Side-chain changes in a nanobody directed at a Planctomycetota STAS domain protein

The target, a STAS domain-containing protein from Planctomycetota, or possibly one domain of it, had this sequence: MSLKDWSDNIILAELQDDPLFSDDLNSLHESVERRGGCHVVLDFAAVNYLNSSNIAKLLKLRKMMTSTALGKLRLCGIKTGVWGVFLVTGLDKIFDFCDDVPSGLASVQLS

The starting binder, a 113-residue nanobody, had this sequence: QVQLQESGGGLVQPGGSLRLSCAASGTTIGDNALGWYRQAPGKERELVASIFDGGITFYAESVEGRFTISRDNVKNTLYLQMNSLKPEDTAMYYCRDIENDSWGQGTQVTVSS

This is the structural model for those sequences.
Amino acid sequence: MSLKDWSDNIILAELQDDPLFSDDLNSLHESVERRGGCHVVLDFAAVNYLNSSNIAKLLKLRKMMTSTALGKLRLCGIKTGVWGVFLVTGLDKIFDFCDDVPSGLASVQLS
Amino acid sequence: QVQLQESGGGLVQPGGSLRLSCAASGTTIGDNALGWYRQAPGKERELVASIFDGGITFYAESVEGRFTISRDNVKNTLYLQMNSLKPEDTAMYYCRDIENDSWGQGTQVTVSS
């Protein structure tokens, strides 16, 4: 129950460490593809660890959403310990971040 | 299946330059997240540079200002231009399609006086 239909066009994914992270990202990719697009807010508040497979799945999701202009993607609530992974890989340059889920939800509704 | 083949390695003197190429087959590399990694003897494989869609690039601190990552989508090829080479750049260099987690077999770069 980590994926929630916040609204008709917004999915909130409450992520957790592997193996649940991978399961949720796989399900999310399928859901966005099946819907033909929507906004996605990823909640990292319960994520303590990222591995290379997790990163590959995040990049695949981003590519799908960016290349088809299907919707906005926001990564929220990243803990200090995990933020280092984004910095040393350059991922901080290509994703959009918010401090928390309410901020992320507000940001995908703007435009 | 994505297949990656590196080339352009060799022996070079300190201060010299090399250009590595990574030819891809089995799919288009398009806007995939791609990277160059290196592994020196007895060391862990480390990221050297990466390139993302829209031309956004990242470089490890040890190579920033000296190395340039680029891609040519017509040739389906990733490049690494290496300038001002130092002995510590000596390593086996690998290209990687980060999104498909595919690696090449590597090309040796040796910087020696």

The site was largely helical, with target Leu59, Val88, Thr89, Leu91 and Ile94 lying near the loop residue Gly90 and the basic Lys60, Arg62, Lys63 and Lys93. Residues are numbered sequentially along each chain, not by an antibody scheme. All structures and outcomes here were computed, and no affinity was measured. Each candidate was made from and compared with the template, the best design up to that point.

The first candidate changed phenylalanine 52 to alanine in CDR2, where the ring had rested against target Leu59, Gly90, Leu91 and Ile94. With this change, the complex was predicted to be less stable. No reliable binding arrangement emerged, probably because a methyl group could not cover the hydrophobic patch.

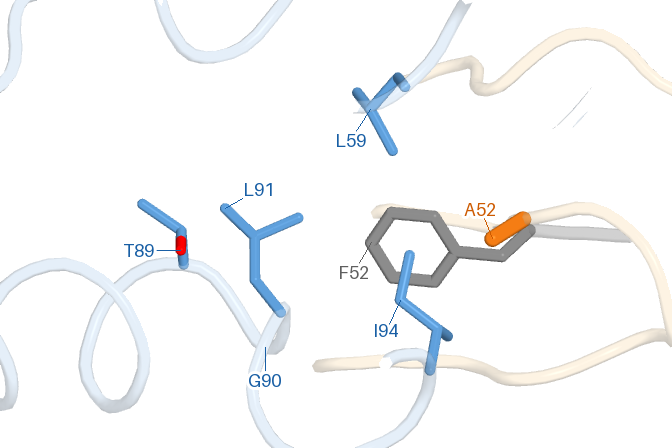
Phenylalanine 52 (old side chain, gray) to alanine (new, orange), with the variant laid onto the earlier pose near target Leu59, Gly90, Leu91 and Ile94 (blue). Each close-up shows one of several predicted models, with close polar atoms joined by dashes; the text follows the consensus of the predictions, so the two can differ.

In CDR3, glutamate 99 was changed to glutamine. The glutamate had lain against target Leu59 and Lys63, forming a salt bridge with the lysine. Introduced into the template, the change produced a predicted loss in binding, and the binder's placement became uncertain. Glutamine is similar in size but neutral, which suggested that the charge mattered.

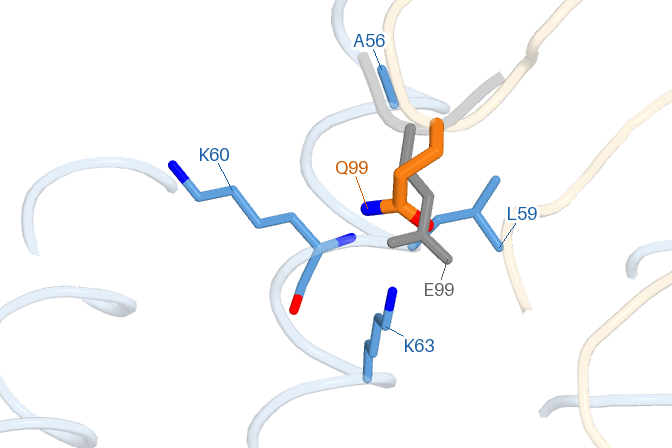
Glutamate 99 to glutamine, near target Leu59, Lys60 and Lys63.

The next candidate combined phenylalanine 52 to methionine with phenylalanine 58 to tyrosine. These CDR2 rings had covered adjoining surfaces, Phe52 around target Leu91 and Phe58 over target Val88, Thr89 and Gly90. What followed was a decline in predicted binding. No dependable pose was found, and this pair alone could not show which change was responsible.

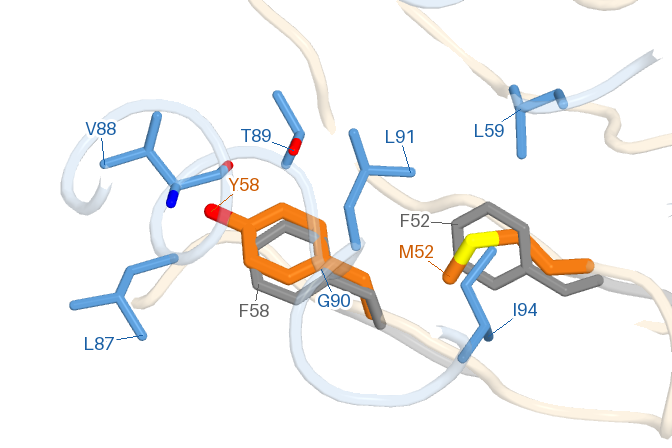
Phenylalanine 52 to methionine and phenylalanine 58 to tyrosine, laid onto the earlier pose near target Leu59, Val88 to Leu91, and Ile94.

Asparagine 32 to aspartate, at a CDR1 residue hydrogen-bonded to target Lys63, was paired with phenylalanine 58 to tryptophan, over target Val88 to Gly90. Compared with the template, this binder showed essentially no change in predicted affinity, and it was not retained. Asp32 formed a salt bridge with Lys63, and Trp58 extended its reach to target Lys93, but the added contacts brought no net benefit.

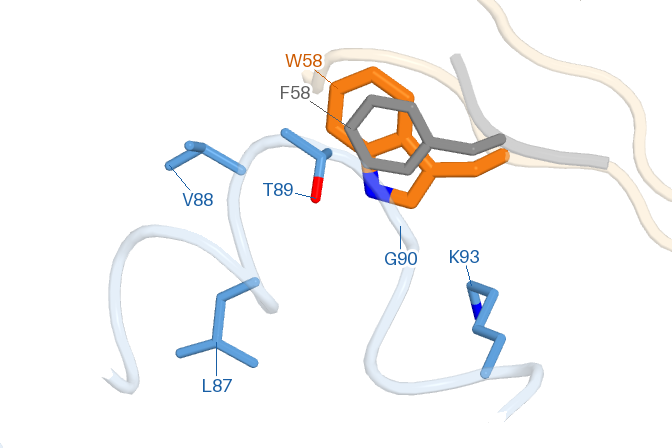
Phenylalanine 58 to tryptophan, near target Val88, Thr89, Gly90 and Lys93.

Phenylalanine 52 to methionine was then tested alone, replacing the ring on target Leu59, Gly90, Leu91 and Ile94. The variant was expected to bind more weakly than the template, and it could not be placed reliably. Hydrophobicity alone seemed insufficient, perhaps because a flexible chain fitted the patch less well than a flat ring.

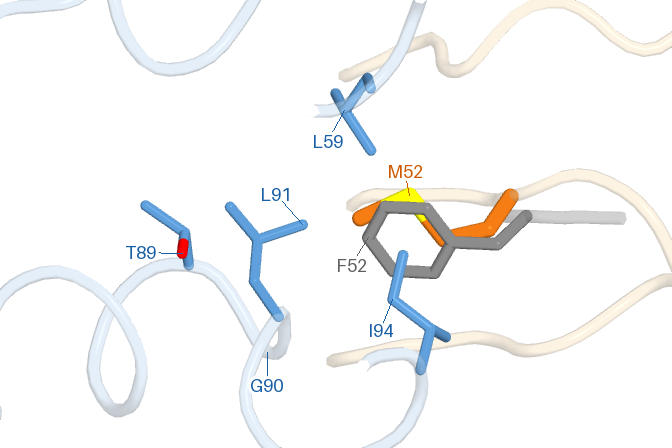
Phenylalanine 52 to methionine, near target Leu59, Gly90, Leu91 and Ile94.

Phenylalanine 58 to tyrosine was also tested alone, adding a hydroxyl to the ring over target Val88, Thr89 and Gly90. Once the binder acquired it, the modelled complex was less stable and its arrangement uncertain. Since the larger tryptophan had been accommodated, a poorly placed hydroxyl was a likelier cause than bulk.

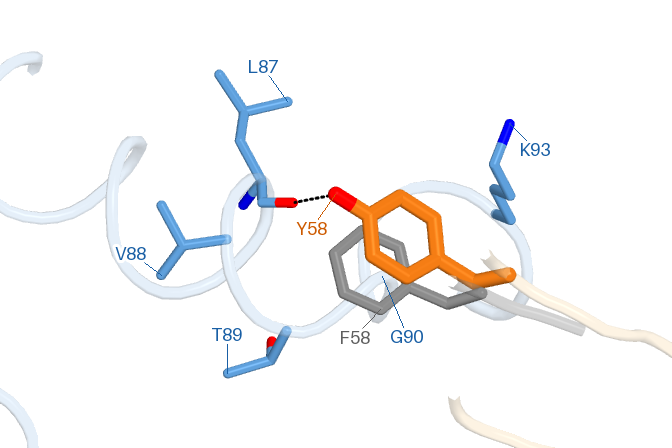
Phenylalanine 58 to tyrosine, near target Val88, Thr89 and Gly90.

Arginine 96 to lysine altered a CDR3 residue that only grazed target Ser52. The change produced a large predicted gain in binding, and this candidate became the template. Lys96 made equally little contact, but hydrogen bonds appeared elsewhere, from binder Ser50 to the backbone of target Thr89, binder Asn100 to target Lys60, and binder Asp101 to target Ser52. The effect was probably indirect, with the smaller side chain allowing neighboring residues to settle against the target.

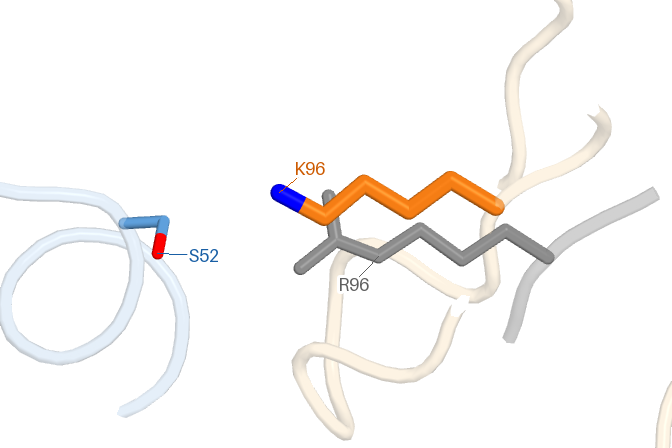
Arginine 96 to lysine, near target Ser52.

Asparagine 32 to glycine and asparagine 100 to glutamine altered the binder's hydrogen-bond partners for target Lys63 and Lys60, respectively. The result was a steep decline in predicted binding, with no credible pose. Glycine removed a side chain and may have loosened CDR1, while glutamine moved an amide outward, but their effects could not be separated.

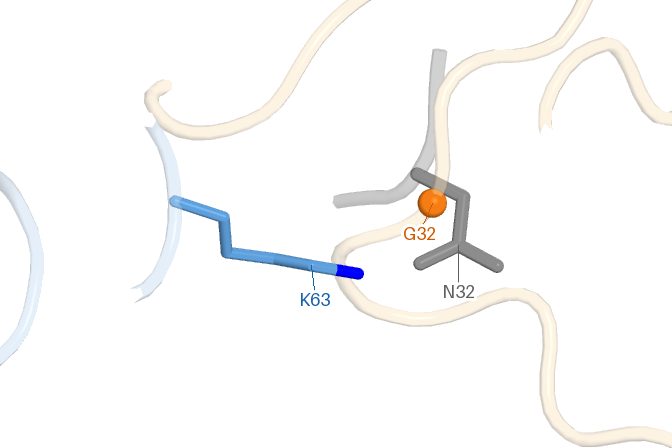
Asparagine 32 to glycine, near target Lys63.

Asparagine 32 to glutamate was combined with isoleucine 98 to leucine. The asparagine had bonded to target Lys63, and the CDR3 isoleucine had rested on target Leu59. Relative to the template, this binder showed a gain in predicted affinity, and both changes were carried forward. Glu32 formed a salt bridge with Lys63, whereas Leu98 only brushed target Ala56 and Leu59, and binder Glu99 kept its salt bridge to Lys63 but no longer lay against it. The new charge pair was a plausible contributor, although neither change was isolated.

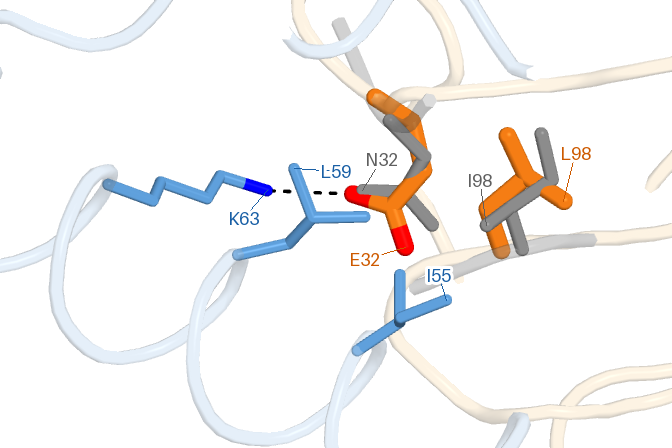
Isoleucine 98 to leucine and asparagine 32 to glutamate, near target Ile55, Leu59 and Lys63.

Isoleucine 56 to asparagine replaced a CDR2 side chain lying against target Lys93 and Ile94. This variant was predicted to bind far more weakly than the template, and no clear arrangement was obtained. A polar amide was presumably a poor partner for Ile94 and the hydrocarbon stem of the lysine.

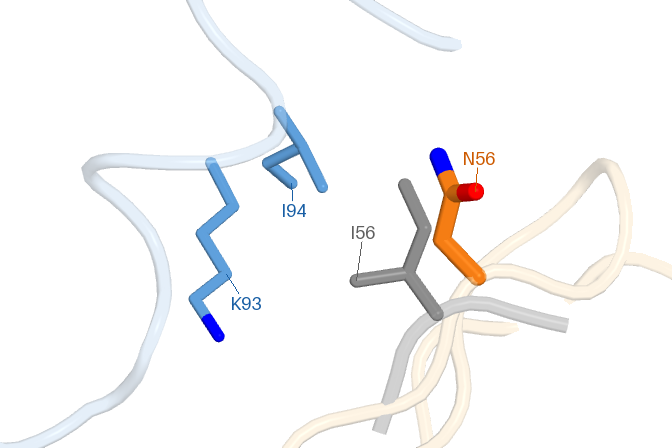
Isoleucine 56 to asparagine, near target Lys93 and Ile94.

Serine 50 was changed to asparagine in CDR2, where the serine by now made only marginal contact with target Thr89. With asparagine, the complex was predicted to be more stable, and the candidate became the template. Asn50 hydrogen-bonded to the Thr89 backbone, and binder Leu98 settled onto target Leu59. The longer side chain probably spanned a gap that serine bridged only inconsistently.

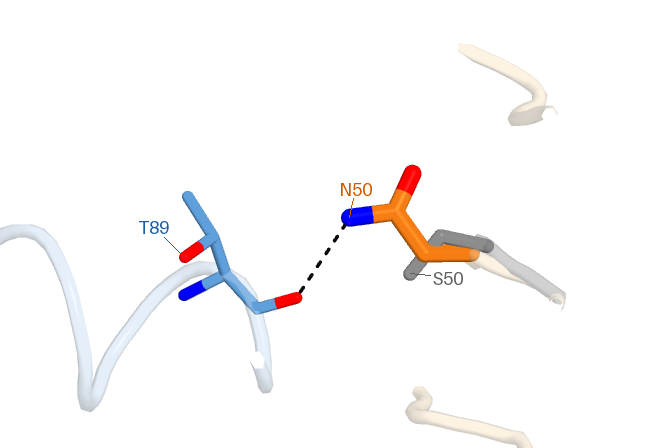
Serine 50 to asparagine, near target Thr89.

Leucine 98 to isoleucine restored the starting residue at the position now resting on target Leu59. In this template, the change produced a large loss in computed binding. The binder adopted a different pose, with Ile98 against target Ser52 and Ser53. Isoleucine had reached Leu59 in the starting design, so its branching close to the backbone may have suited only the earlier surroundings.

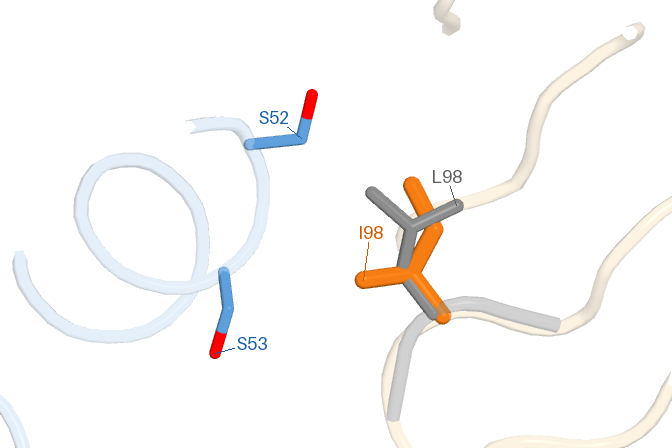
Leucine 98 to isoleucine, with the old binder laid onto the new pose near target Ser52 and Ser53.

Phenylalanine 52 to tryptophan was paired with isoleucine 56 to valine. In the template, the ring touched target Gly90, Leu91 and Ile94, and the isoleucine touched Lys93 and Ile94. The pair brought a sharp decline in predicted binding. Trp52 additionally reached target Leu59, but Val56 lost Ile94, binder Leu47 left target Thr89, and binder Leu98 left Leu59. The larger ring may have displaced its neighbors, or valine may have been too short, or both.

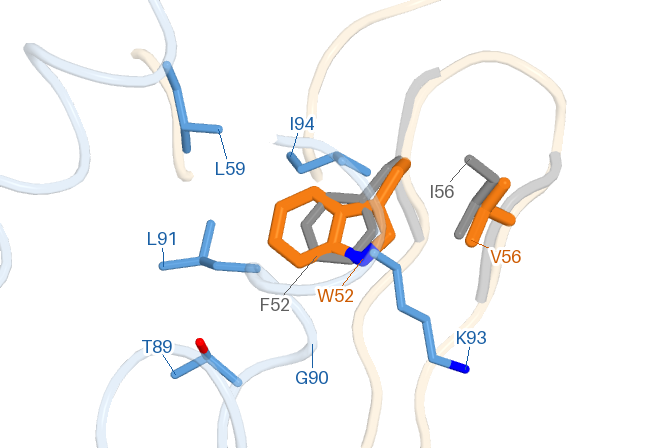
Phenylalanine 52 to tryptophan and isoleucine 56 to valine, near target Leu59, Gly90, Leu91, Lys93 and Ile94.

Phenylalanine 58 to alanine removed the ring over target Val88 to Gly90, while asparagine 100 to glutamate altered a residue by then only just in touch with target Lys60. Against the template, this binder showed higher predicted affinity, and both changes were kept. Glu100 formed a salt bridge with Lys60, and Ala58 merely skimmed the target. The binder's framework Leu47 shifted from target Thr89 to Val88, and the backbone of binder Thr57 hydrogen-bonded to target Lys93. Either the charge pair or a closer approach of CDR2 could have accounted for the gain.

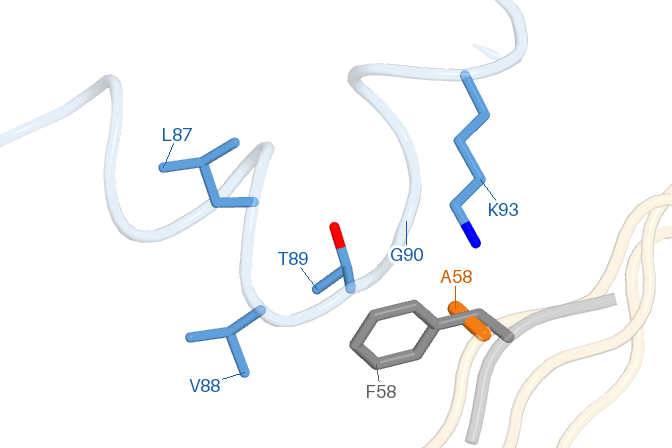
Phenylalanine 58 to alanine, near target Val88, Thr89, Gly90 and Lys93.

Threonine 57 to asparagine altered the CDR2 residue whose backbone bonded to target Lys93. The variant was expected to bind on a par with the template and was not adopted. Asn57 kept the bond, consistent with an interaction that did not use the side chain.

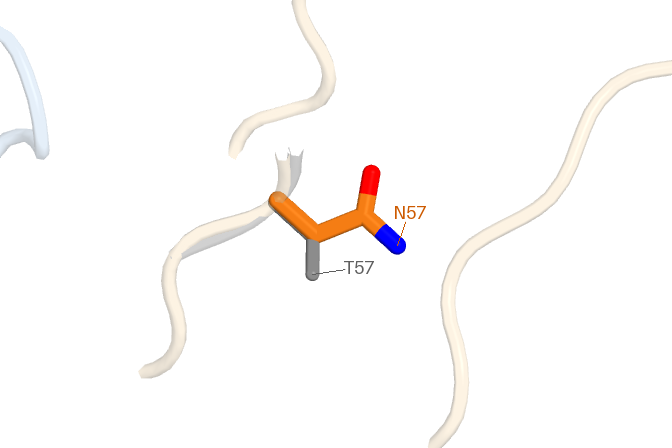
Threonine 57 to asparagine, with no target residue close enough to be drawn.

Aspartate 53 to glutamate lengthened the CDR2 salt-bridge partner of target Arg62, and glutamate 99 to arginine reversed the charge beside target Leu59 and Lys63. With both changes, the complex was predicted to be far less stable, and its pose was unresolved. Repulsion between Arg99 and the target's lysines was a likely cause, although Glu53 may have contributed.

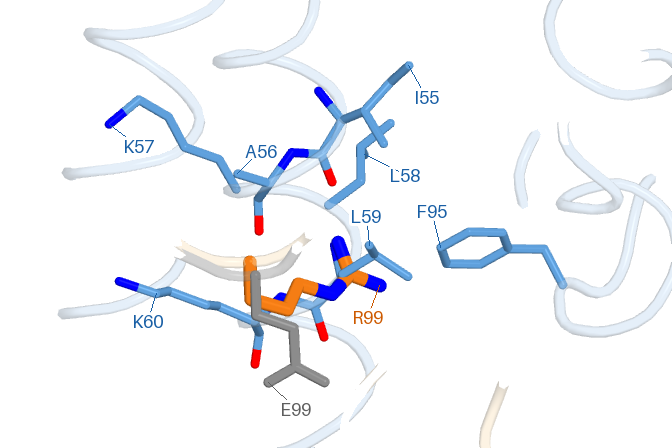
Glutamate 99 to arginine, with the variant laid onto the earlier pose near target Ala56, Leu59 and Lys60.

Isoleucine 56 to aspartate, against target Lys93 and Ile94, was combined with glutamate 99 to tryptophan, against target Leu59 and Lys63. Together they produced a large predicted loss in binding and left no trustworthy pose. One put a charge on a hydrophobic contact and the other removed a salt bridge, so either could have been responsible.

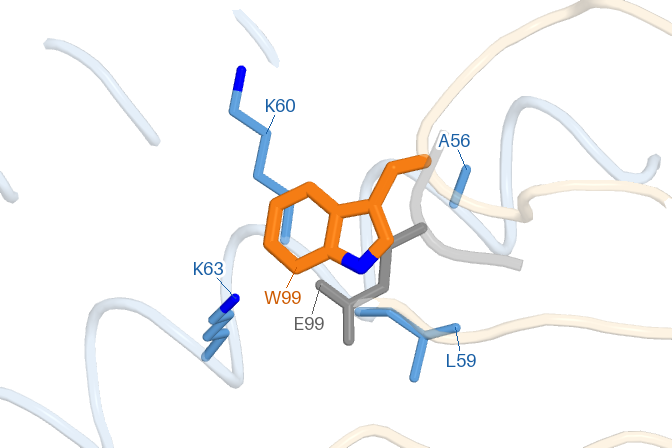
Glutamate 99 to tryptophan, near target Leu59, Lys60 and Lys63.

Phenylalanine 52 to glutamate replaced the ring on target Gly90, Leu91 and Ile94, and aspartate 101 to asparagine neutralized a CDR3 residue that touched and hydrogen-bonded to target Ser52. Predicted binding fell steeply, and the binder could not be positioned with confidence. Burying a carboxylate in the hydrophobic patch was probably costly, but the role of Asn101 remained unknown.

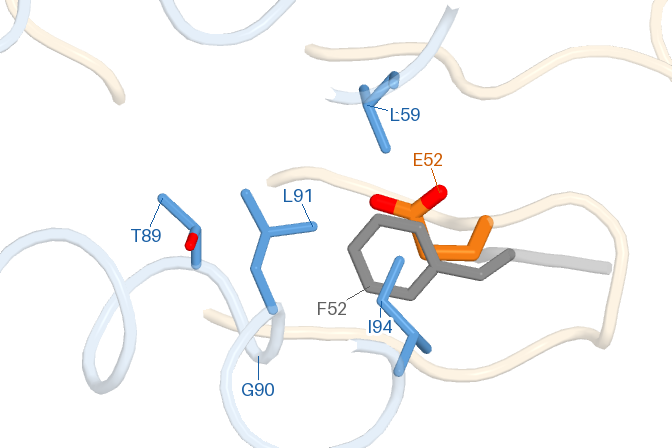
Phenylalanine 52 to glutamate, near target Leu59, Gly90, Leu91 and Ile94.

The best design overall carried Glu32, Asn50, Ala58, Lys96, Leu98 and Glu100 as its changes. It had a confidently modelled interface and was predicted to bind far better than the starting nanobody. Its sequence was: QVQLQESGGGLVQPGGSLRLSCAASGTTIGDEALGWYRQAPGKERELVANIFDGGITAYAESVEGRFTISRDNVKNTLYLQMNSLKPEDTAMYYCKDLEEDSWGQGTQVTVSS

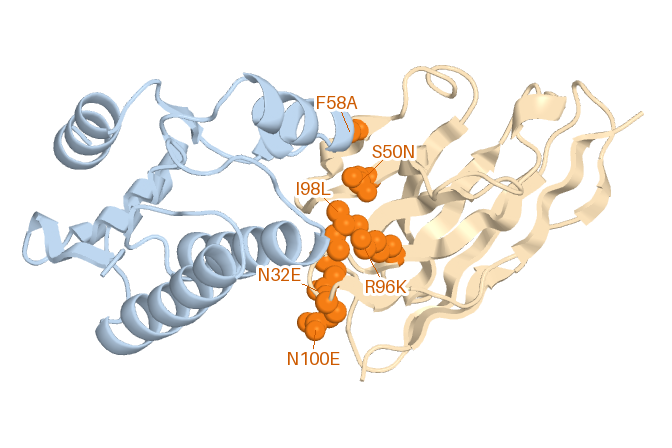
The final complex, with the target in pale blue, the binder in pale orange, and side chains that differ from the start as orange spheres.

The predictions favored closely fitted hydrophobic contacts bordered by acidic residues. Binder Phe52 and Ile56 covered target Gly90, Leu91, Lys93 and Ile94, while binder Ala33 and Leu98 met target Leu59 and binder Leu47 met target Val88. The binder's Asp31, Glu32 and Glu99 paired with target Lys63, its Asp53 with Arg62, and its Glu100 with Lys60. Hydrogen bonds from binder Asn50 to the target Thr89 backbone and binder Asp101 to target Ser52 completed the pattern, and lysine was preferred to arginine at binder position 96. Position 58 did not need a ring, and position 57 acted through its backbone. The predictions argued against replacing Phe52, placing polar residues at 56, removing the negative charge at 99, using tyrosine at 58, or returning to isoleucine at 98 once its surroundings had changed.